The target is a putative DNA-binding protein from Brevibacillus.

Target sequence: MILLETVGQRIRKLRKANNWTQEQFANRVNVSPQKVSNWERDYTSPSVEDIARIAQICNTESDYILTGRTSPLTSSAKSDKHLSEFENLFFFELDKLSEEDKKKALEHVRYLRYIAEQQK

Starting binder: SPEEEAERAFLRGLLEMYAAFRRFYRRFRRAGGSRRRKERALRRFRREARRIATSPELREFADKAIDFAQSLVDSN

A model of the two together, with the target as the first chain:
């Protein structure tokens, strides 16, 4: 059985790896501690901008936070290259959306990826 | 507003297309070496993509997605 992490669980894991409290992490990301708490409990989803800041602060990639795959982009030659190529076409179309709707689309893609992994 | 409704429809269509492609790709992977099964998966995806593509922007993306899926079947 493959255990799938949520975005919130990955954020918590990244925070704990740096030995930060939720308050210390929130200060570095420039959000409220309540917002961090809500993310980690999966009550709310971070925006694309929040994910970019978290990735920068934690020295990781936004795609890791979004998808949970440890190396889908860094080892794409060993991962599914055809799916990645289609996703590039899809992400290119996202640039036509407002920033608000782009954030919604990325969140929904995380869900669709999760569902697809359950069906493997 | 009409502009917001158009963007919401485009977003919804993009997400439906993504889900449809993932269903196609799963069938494609599970087809093994069977060209017949790969072509059936492609026909299903083409139908779904055309049904989703209700606007010019979605039709343009659908055409690109169908072309990509076709190329996978042709080369594998």
């Amino acid at each position: 059985m493959i255990l799938l992490e949520t975005v919130g669980q990955r954020i918590r894991k990244l925070r704990k790896a740096n030995n930060w409290t939720q308050e210390q992490f929130a200060n570095r990301v420039n959000v409220s501690p309540q917002k961090v708490s809500n993310w980690e409990r999966d009550y709310t989803s971070p925006s694309v901008e929040d994910i970019a800041r978290i990735a920068q602060i934690c020295n990781t990639e936004s795609d890791y936070i979004l998808t949970g795959r440890t190396s889908p982009l860094t080892s794409s030659a060993k991962s599914d290259k055809h799916l990645s190529e289609f996703e590039n076409l899809f992400f290119f179309e996202l640039d036509k959306l407002s920033e608000e709707d782009k954030k919604k689309a990325l969140e929904h893609v995380r869900y669709l990826r999760y569902i697809a992994e359950q069906q493997k | 507003s009409p502009e917001e409704e158009a963007e919401r429809a485009f977003l919804r269509g993009l997400l439906e297309m993504y889900a449809a492609f993932r269903r196609f790709y799963r069938r494609f992977r599970r087809a093994g070496g069977s060209r017949r099964r790969k072509e059936r998966a492609l026909r299903r995806f083409r139908r779904e993509a055309r049904r989703i593509a209700t606007s010019p922007e979605l039709r343009e993306f659908a055409d690109k997605a169908i072309d990509f899926a076709q190329s996978l079947v042709d080369s594998n």

Every structure here is a computer model, and every verdict on binding is a prediction computed from such models, not a laboratory measurement.

## Round 1

The substitutions Tyr25→Leu / Ala65→Val are predicted to destabilize the complex, so the working design stays the starting binder. Tyr25 lies on the binder's first helix, where it hydrogen-bonds to the target's Asp80 and rests against Asp80 and His82. Ala65, on the third helix, only grazes target Phe86. In the new model neither replacement side chain has a reliable position. Leucine gives up the hydrogen bond, but with two changes made together, neither can be singled out.

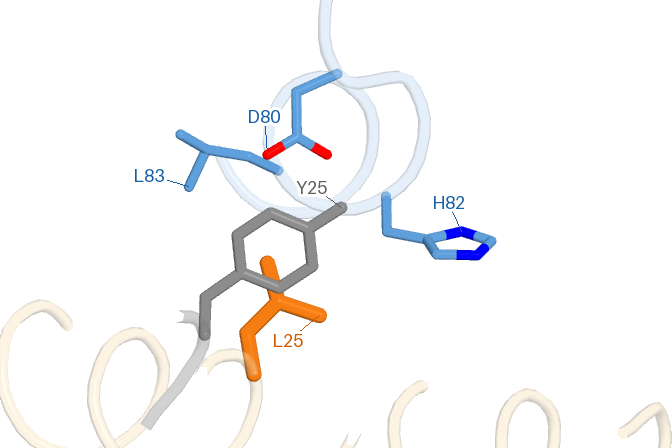
Tyr25→Leu in close-up, with the old side chain in gray, the new one in orange and target residues Asp80, His82 and Leu83 in blue. In every panel, a dashed line is a polar contact in that particular model; the text counts only contacts that most of the models share.

## Round 2

Phe10→Tyr / Arg22→Leu ranks far better by the model, and both substitutions enter the working design. On the binder's first helix, Phe10 touches target Lys96 and Leu97; Tyr10 keeps Leu97 and adds a hydrogen bond to target Glu93. Arg22 had a salt bridge with target Glu87 but also sat near the like-charged Arg113. Leu22 instead nestles against target Leu83 and Leu112. An uncharged, greasy side chain probably suits those leucines better, though the pair doesn't show how much each change contributes.

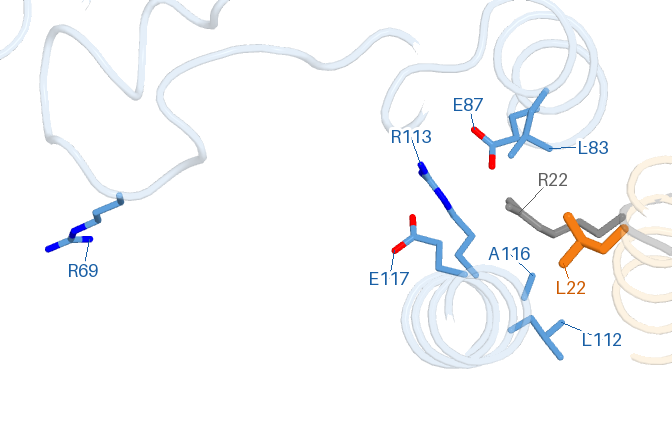
Arg22→Leu in close-up, with target residues Arg69, Leu83, Glu87, Leu112, Arg113, Ala116 and Glu117.

## Round 3

With Leu11→Met / Leu14→Val / Leu22→Phe, the binder is much less likely to bind, by the model; none of the three is kept. All sit on the first helix. Before the change, Leu11 meets target Leu97, Asp101 and Ala105, Leu14 meets Phe90 and Glu93, and Leu22 meets Leu83 and Leu112. Afterwards the model can't place any of the new side chains dependably. All three replacements are still hydrophobic, so the trouble may be one of size or shape, but the trio hides which matters.

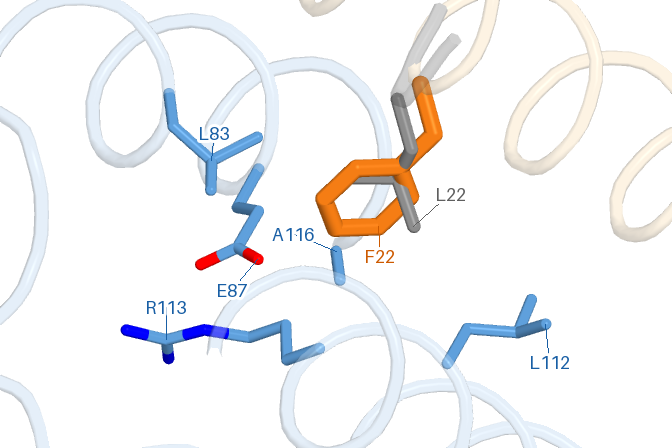
Leu22→Phe in close-up, with target residues Leu83, Glu87, Leu112, Arg113 and Ala116.

## Round 4

Predicted affinity falls with Tyr10→Glu / Leu11→Phe / Arg30→Tyr, and the working design is unchanged. Tyr10 loses its hydrogen bond to target Glu93, and Glu10 has only a faint touch on Leu97. Phe11 swaps Leu97 for target Lys104 while keeping Asp101 and Ala105. Arg30, whose side chain hydrogen-bonds to the backbone of target Gln119, becomes a tyrosine with no lasting partner. Binder Arg29 does gain a salt bridge with target Asp80. A likely weak point is Glu10, which puts negative charge near the negative Glu93, but the three changes aren't separated.

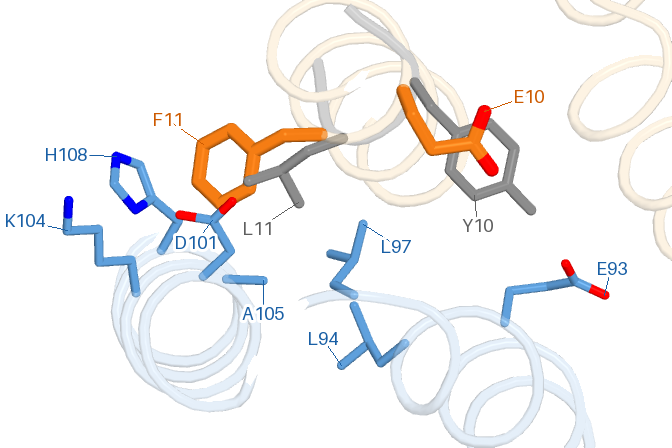
Tyr10→Glu and Leu11→Phe in close-up, with target residues Glu93, Leu94, Leu97, Asp101, Lys104, Ala105 and His108.

## Round 5

Leu22→Tyr / Arg26→Ser / Phe61→Arg is predicted to destabilize the complex strongly; the working design carries on without them. Leu22 rests on target Leu83 and Leu112, and Arg26 hydrogen-bonds to the backbone of Gln119. Phe61, on the binder's third helix, covers target Leu89, Phe90 and Glu93. None of the replacements is placed with confidence. Putting a charged arginine where an aromatic ring met Leu89 and Phe90 is a plausible cause, yet the other two changes could share it.

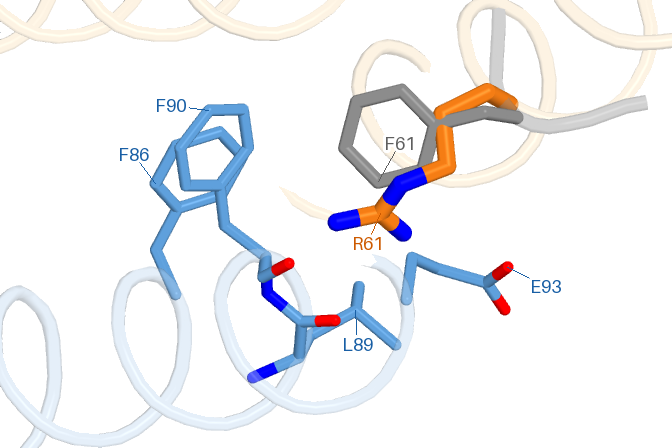
Phe61→Arg in close-up, with target residues Phe86, Leu89, Phe90 and Glu93.

## Round 6

Glu7→Val, made alone, ranks worse, and Glu7 stays. Near the start of the first helix, Glu7 hydrogen-bonds to target Ser98 and, through its side chain, to that residue's backbone. It also touches Leu97 and Asp101, despite sharing a negative charge with Asp101. Val7 keeps only faint contact with those two, and binder Leu11 loses its hold on them as well. Valine's side chain can't hydrogen-bond, which probably outweighs any relief from the nearby like charge.

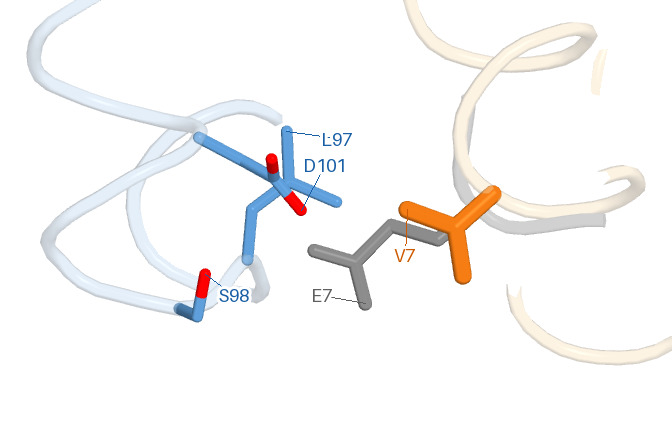
Glu7→Val in close-up, with target residues Leu97, Ser98 and Asp101.

## Round 7

Ala19→Asp leaves the predicted ranking about where it was, and the working design keeps Ala19. This first-helix position meets the target only at Leu112, and Asp19 touches that leucine more lightly still. Elsewhere, binder Tyr25 picks up a contact with target Leu83. With so little contact at position 19 before or after, it makes sense that a charge there changes little.

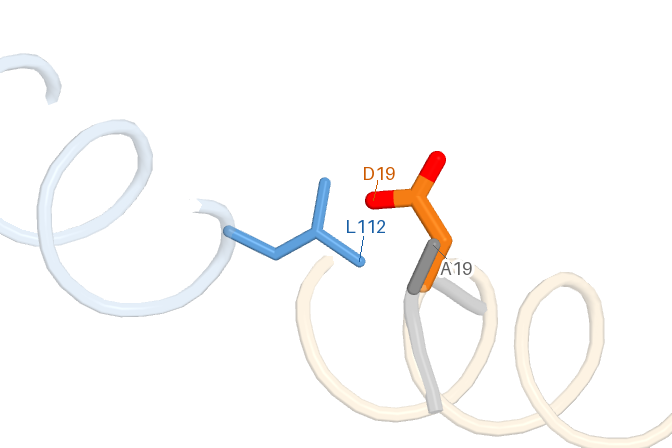
Ala19→Asp in close-up, with target residue Leu112.

## Round 8

By the model, Glu7→Leu / Tyr10→Phe / Phe61→Tyr makes binding far less likely, and nothing is carried forward. The working design has Glu7 bonded to target Ser98, Tyr10 bonded to Glu93, and Phe61 against Leu89, Phe90 and Glu93. In the new model all three positions lose any dependable placement. Leu7 and Phe10 both lack the polar group that made those hydrogen bonds, which may explain part of the fall; the share due to Tyr61 is unknown.

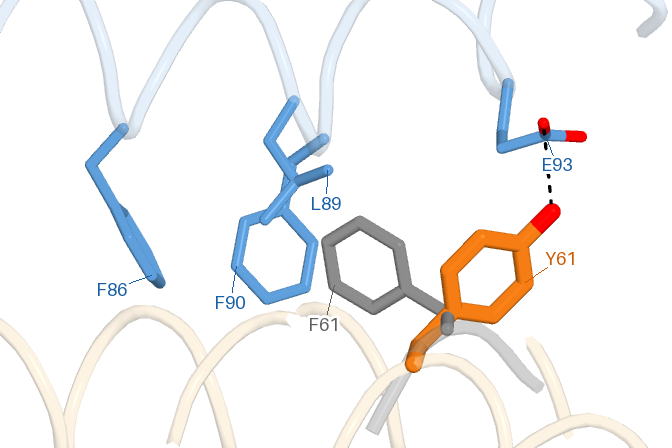
Phe61→Tyr in close-up, with target residues Phe86, Leu89, Phe90 and Glu93.

## Round 9

Phe21→Val / Tyr25→Phe / Phe68→Tyr ranks far lower, and the working design stands. Val21 trades target Leu83 for Phe90 and keeps Phe86. Phe25 loses the hydrogen bond to Asp80 but reaches His82, Leu83 and Phe86. On the third helix, Tyr68 gains a hydrogen bond to target Glu85 and gives up Leu89. Across the interface, binder Glu7 also loses its bonds to Ser98. Valine is much smaller than phenylalanine and may fill position 21 poorly, but the contacts gained and lost don't settle the matter.

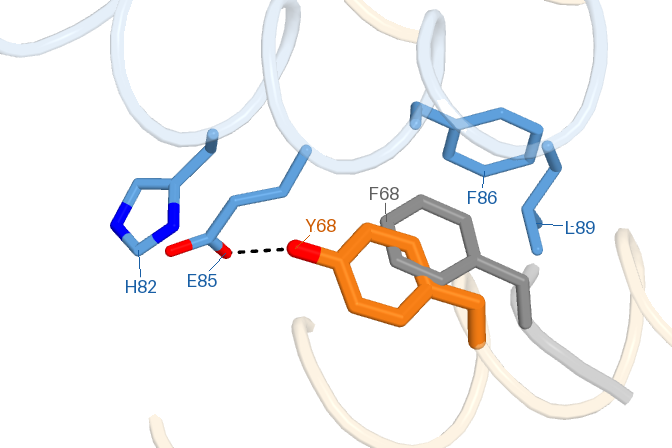
Phe68→Tyr in close-up, with target residues His82, Glu85, Phe86 and Leu89.

## Round 10

A large drop in predicted affinity follows Phe21→Leu / Tyr25→Trp, so neither is adopted. Phe21 sits against target Leu83 and Phe86, while its helix neighbor Tyr25 contacts Asp80 and His82. Neither Leu21 nor Trp25 gets a trustworthy position. Leu21 keeps the hydrophobic character but loses the aromatic ring, a possible reason for the fall; Trp25, a bulkier side chain, changes at the same time and may matter as much.

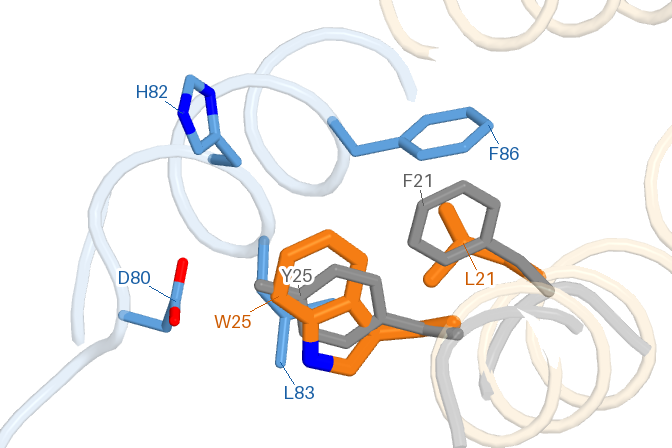
Phe21→Leu and Tyr25→Trp in close-up, with target residues Asp80, His82, Leu83 and Phe86.

## Round 11

Leu11→Ile / Tyr18→Ala is predicted to destabilize the complex greatly, and the working design is kept. Tyr18, in the middle of the first helix, touches target Phe86, Glu87, Phe90, Val109, Leu112 and Arg113, and hydrogen-bonds to Glu87. Alanine has neither the ring nor the hydroxyl to do this. That loss is the likelier cause, since Ile11 is close in size to leucine, but the pair doesn't prove it.

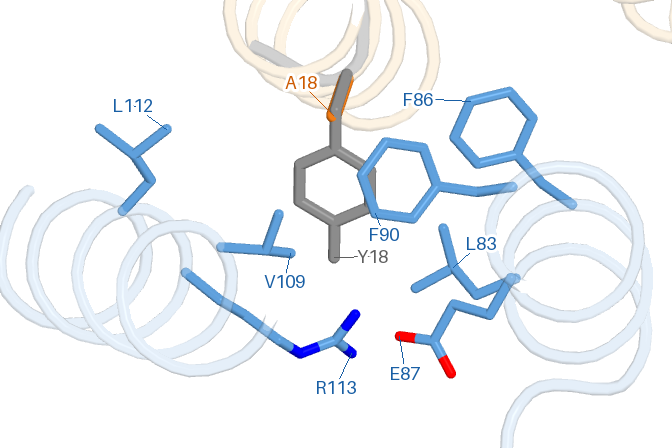
Tyr18→Ala in close-up, with target residues Leu83, Phe86, Glu87, Phe90, Val109, Leu112 and Arg113.

## Round 12

On its own, Glu7→Leu ranks worse than the working design, which keeps Glu7. The hydrogen bonds to target Ser98 vanish, and Leu7 only brushes Leu97 and Asp101. Binder Leu11 again lets go of those two target residues, while Arg26 gains contact with Gln119. Leucine is larger than valine but equally unable to hydrogen-bond, so the missing polar group looks like the better explanation than size.

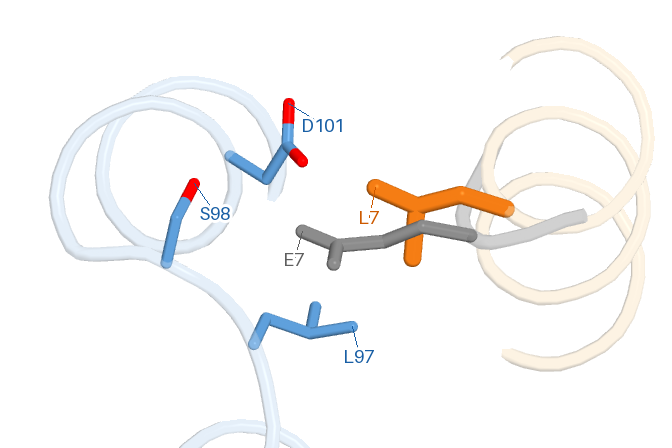
Glu7→Leu in close-up, with target residues Leu97, Ser98 and Asp101.

## Round 13

Tyr25→Phe / Arg29→Tyr / Arg30→Asn is less likely to bind, by the model, and the working design doesn't change. Phe25 loses the bond to target Asp80 and settles on His82 and Leu83. Arg29, close to the like-charged Lys120, becomes a tyrosine without a stable partner, and Asn30 no longer holds the backbone of Gln119. Binder Glu7 and Arg26 each lose a hydrogen bond too. Losing several polar contacts at once may explain the result, though not which substitution is to blame.

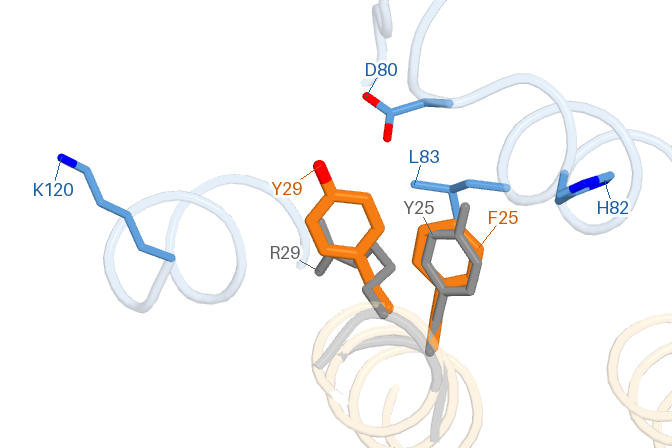
Tyr25→Phe and Arg29→Tyr in close-up, with target residues Asp80, His82, Leu83 and Lys120.

## Round 14

Leu11→Ala / Ala19→Asp / Phe68→Leu is predicted to stabilize the complex, and all three join the working design. Ala11 keeps only a light touch on target Leu97, Asp19 stays on Leu112, and Leu68 holds Glu85 and Phe86 but not Leu89. Around them, binder Leu22 reaches target Ala116, Arg26 reaches Gln119 and Lys64 reaches Leu89. These side contacts may help, but the altered positions themselves gain nothing obvious, so the improvement is largely unexplained.

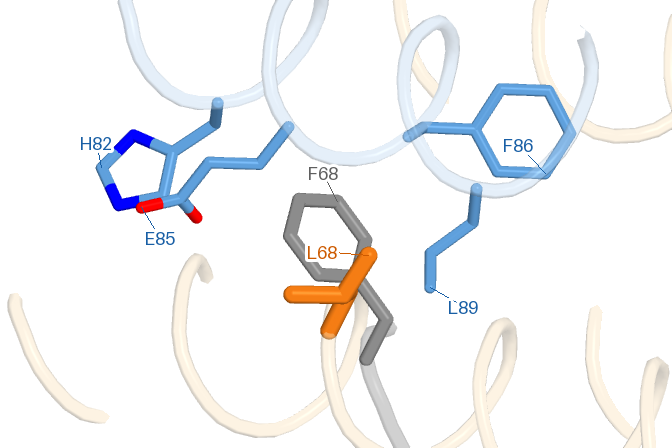
Phe68→Leu in close-up, with target residues His82, Glu85, Phe86 and Leu89.

## Round 15

Tyr18→Asn, a single substitution, ranks far worse, and Tyr18 remains. In the working design this tyrosine spans target Phe86, Glu87, Phe90, Val109, Leu112 and Arg113, with hydrogen bonds to Glu87 and Arg113. Asn18 gets no dependable placement. Asparagine is polar but small and has no ring, so polarity alone probably can't replace what tyrosine does among these mostly hydrophobic residues.

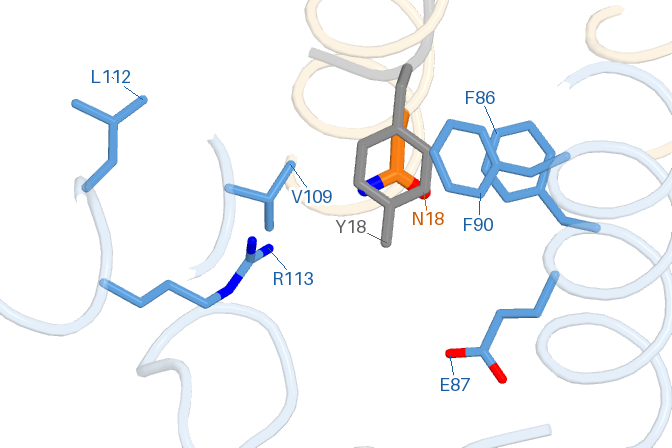
Tyr18→Asn in close-up, with target residues Phe86, Glu87, Phe90, Val109, Leu112 and Arg113.

## Round 16

Predicted affinity falls sharply with Glu7→Ile / Arg26→His / Ala65→Ile, and the working design is left alone. Glu7 still bonds to target Ser98, Arg26 lies along Gln119, and the small Ala65 meets Phe86. None of the three new side chains is positioned with any certainty. Ile7, like the other hydrophobic residues tried there, can't make Glu7's hydrogen bonds; whether His26 or Ile65 does further harm is unclear.

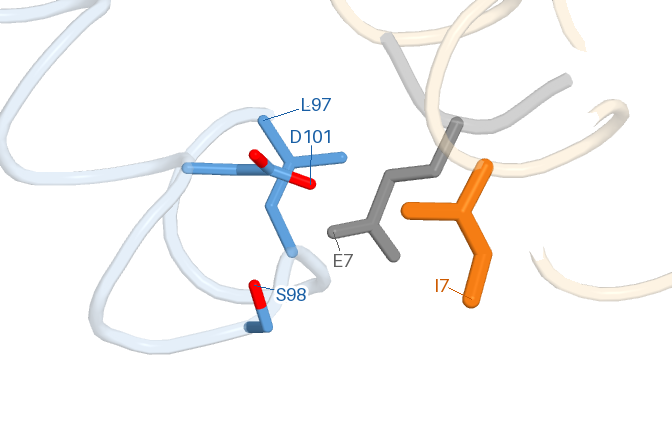
Glu7→Ile in close-up, with target residues Leu97, Ser98 and Asp101.

## Round 17

Tyr25→Leu, now by itself, ranks better and becomes part of the working design. Tyr25 hydrogen-bonds to target Asp80 and touches Leu83; Leu25 drops that bond, keeps Leu83 and adds Ser79. Binder Tyr10 gains contact with Glu93, and Met17 with Phe86. A hydrophobic side chain plausibly suits Leu83 well enough to offset the lost bond. The same change ranked worse in the starting binder alongside Val65, so its value may depend on its surroundings.

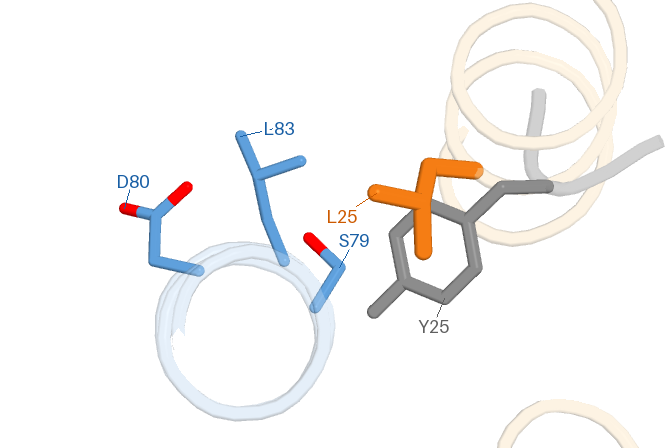
Tyr25→Leu in close-up, with target residues Ser79, Asp80 and Leu83.

## The final design

The best design overall is the one from round 17, predicted to rank far above the start. It carries Phe10→Tyr / Leu11→Ala / Ala19→Asp / Arg22→Leu / Tyr25→Leu / Phe68→Leu.

Final binder: SPEEEAERAYARGLLEMYDAFLRFLRRFRRAGGSRRRKERALRRFRREARRIATSPELREFADKAIDLAQSLVDSN

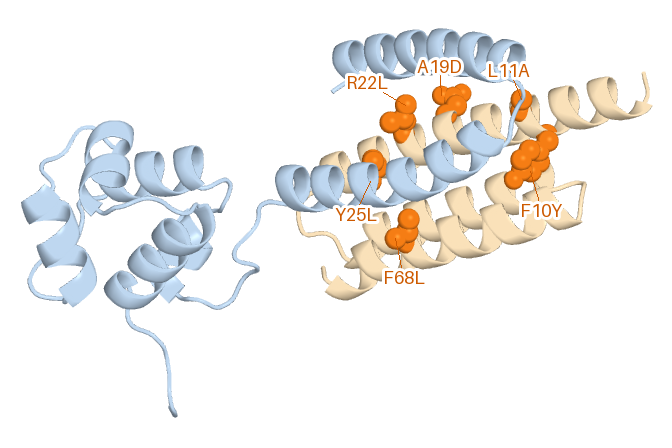
The whole final complex, with the target in pale blue, the binder in pale orange and the side chains that differ from the start as orange spheres.

## What this target wants from a binder

The predictions favor a mostly hydrophobic first helix with polar contacts at chosen points. The clearest evidence is at binder position 18, which wants tyrosine: asparagine alone is far worse, and alanine fails in a pair. Position 7 wants glutamate to bond with target Ser98; valine and leucine each do worse alone.

Position 25 accepts leucine in the final setting, while phenylalanine and tryptophan appear only in combinations that lose. Leucine at position 22 and tyrosine at position 10 arrive together in a large gain, and their later replacements all sit in losing combinations. The same holds for replacements of Phe21 and Phe61, so keeping those aromatic rings near target Phe86 is the safer choice. Position 68 takes leucine, and position 11 tolerates alanine, both within a winning trio. Position 19 is permissive.

What to avoid, on these predictions, is a hydrophobic residue at position 7 or the loss of the ring at position 18. More tentatively, avoid charge at position 61, larger side chains at position 65, and giving up the arginines at 26 and 30 that reach target Gln119.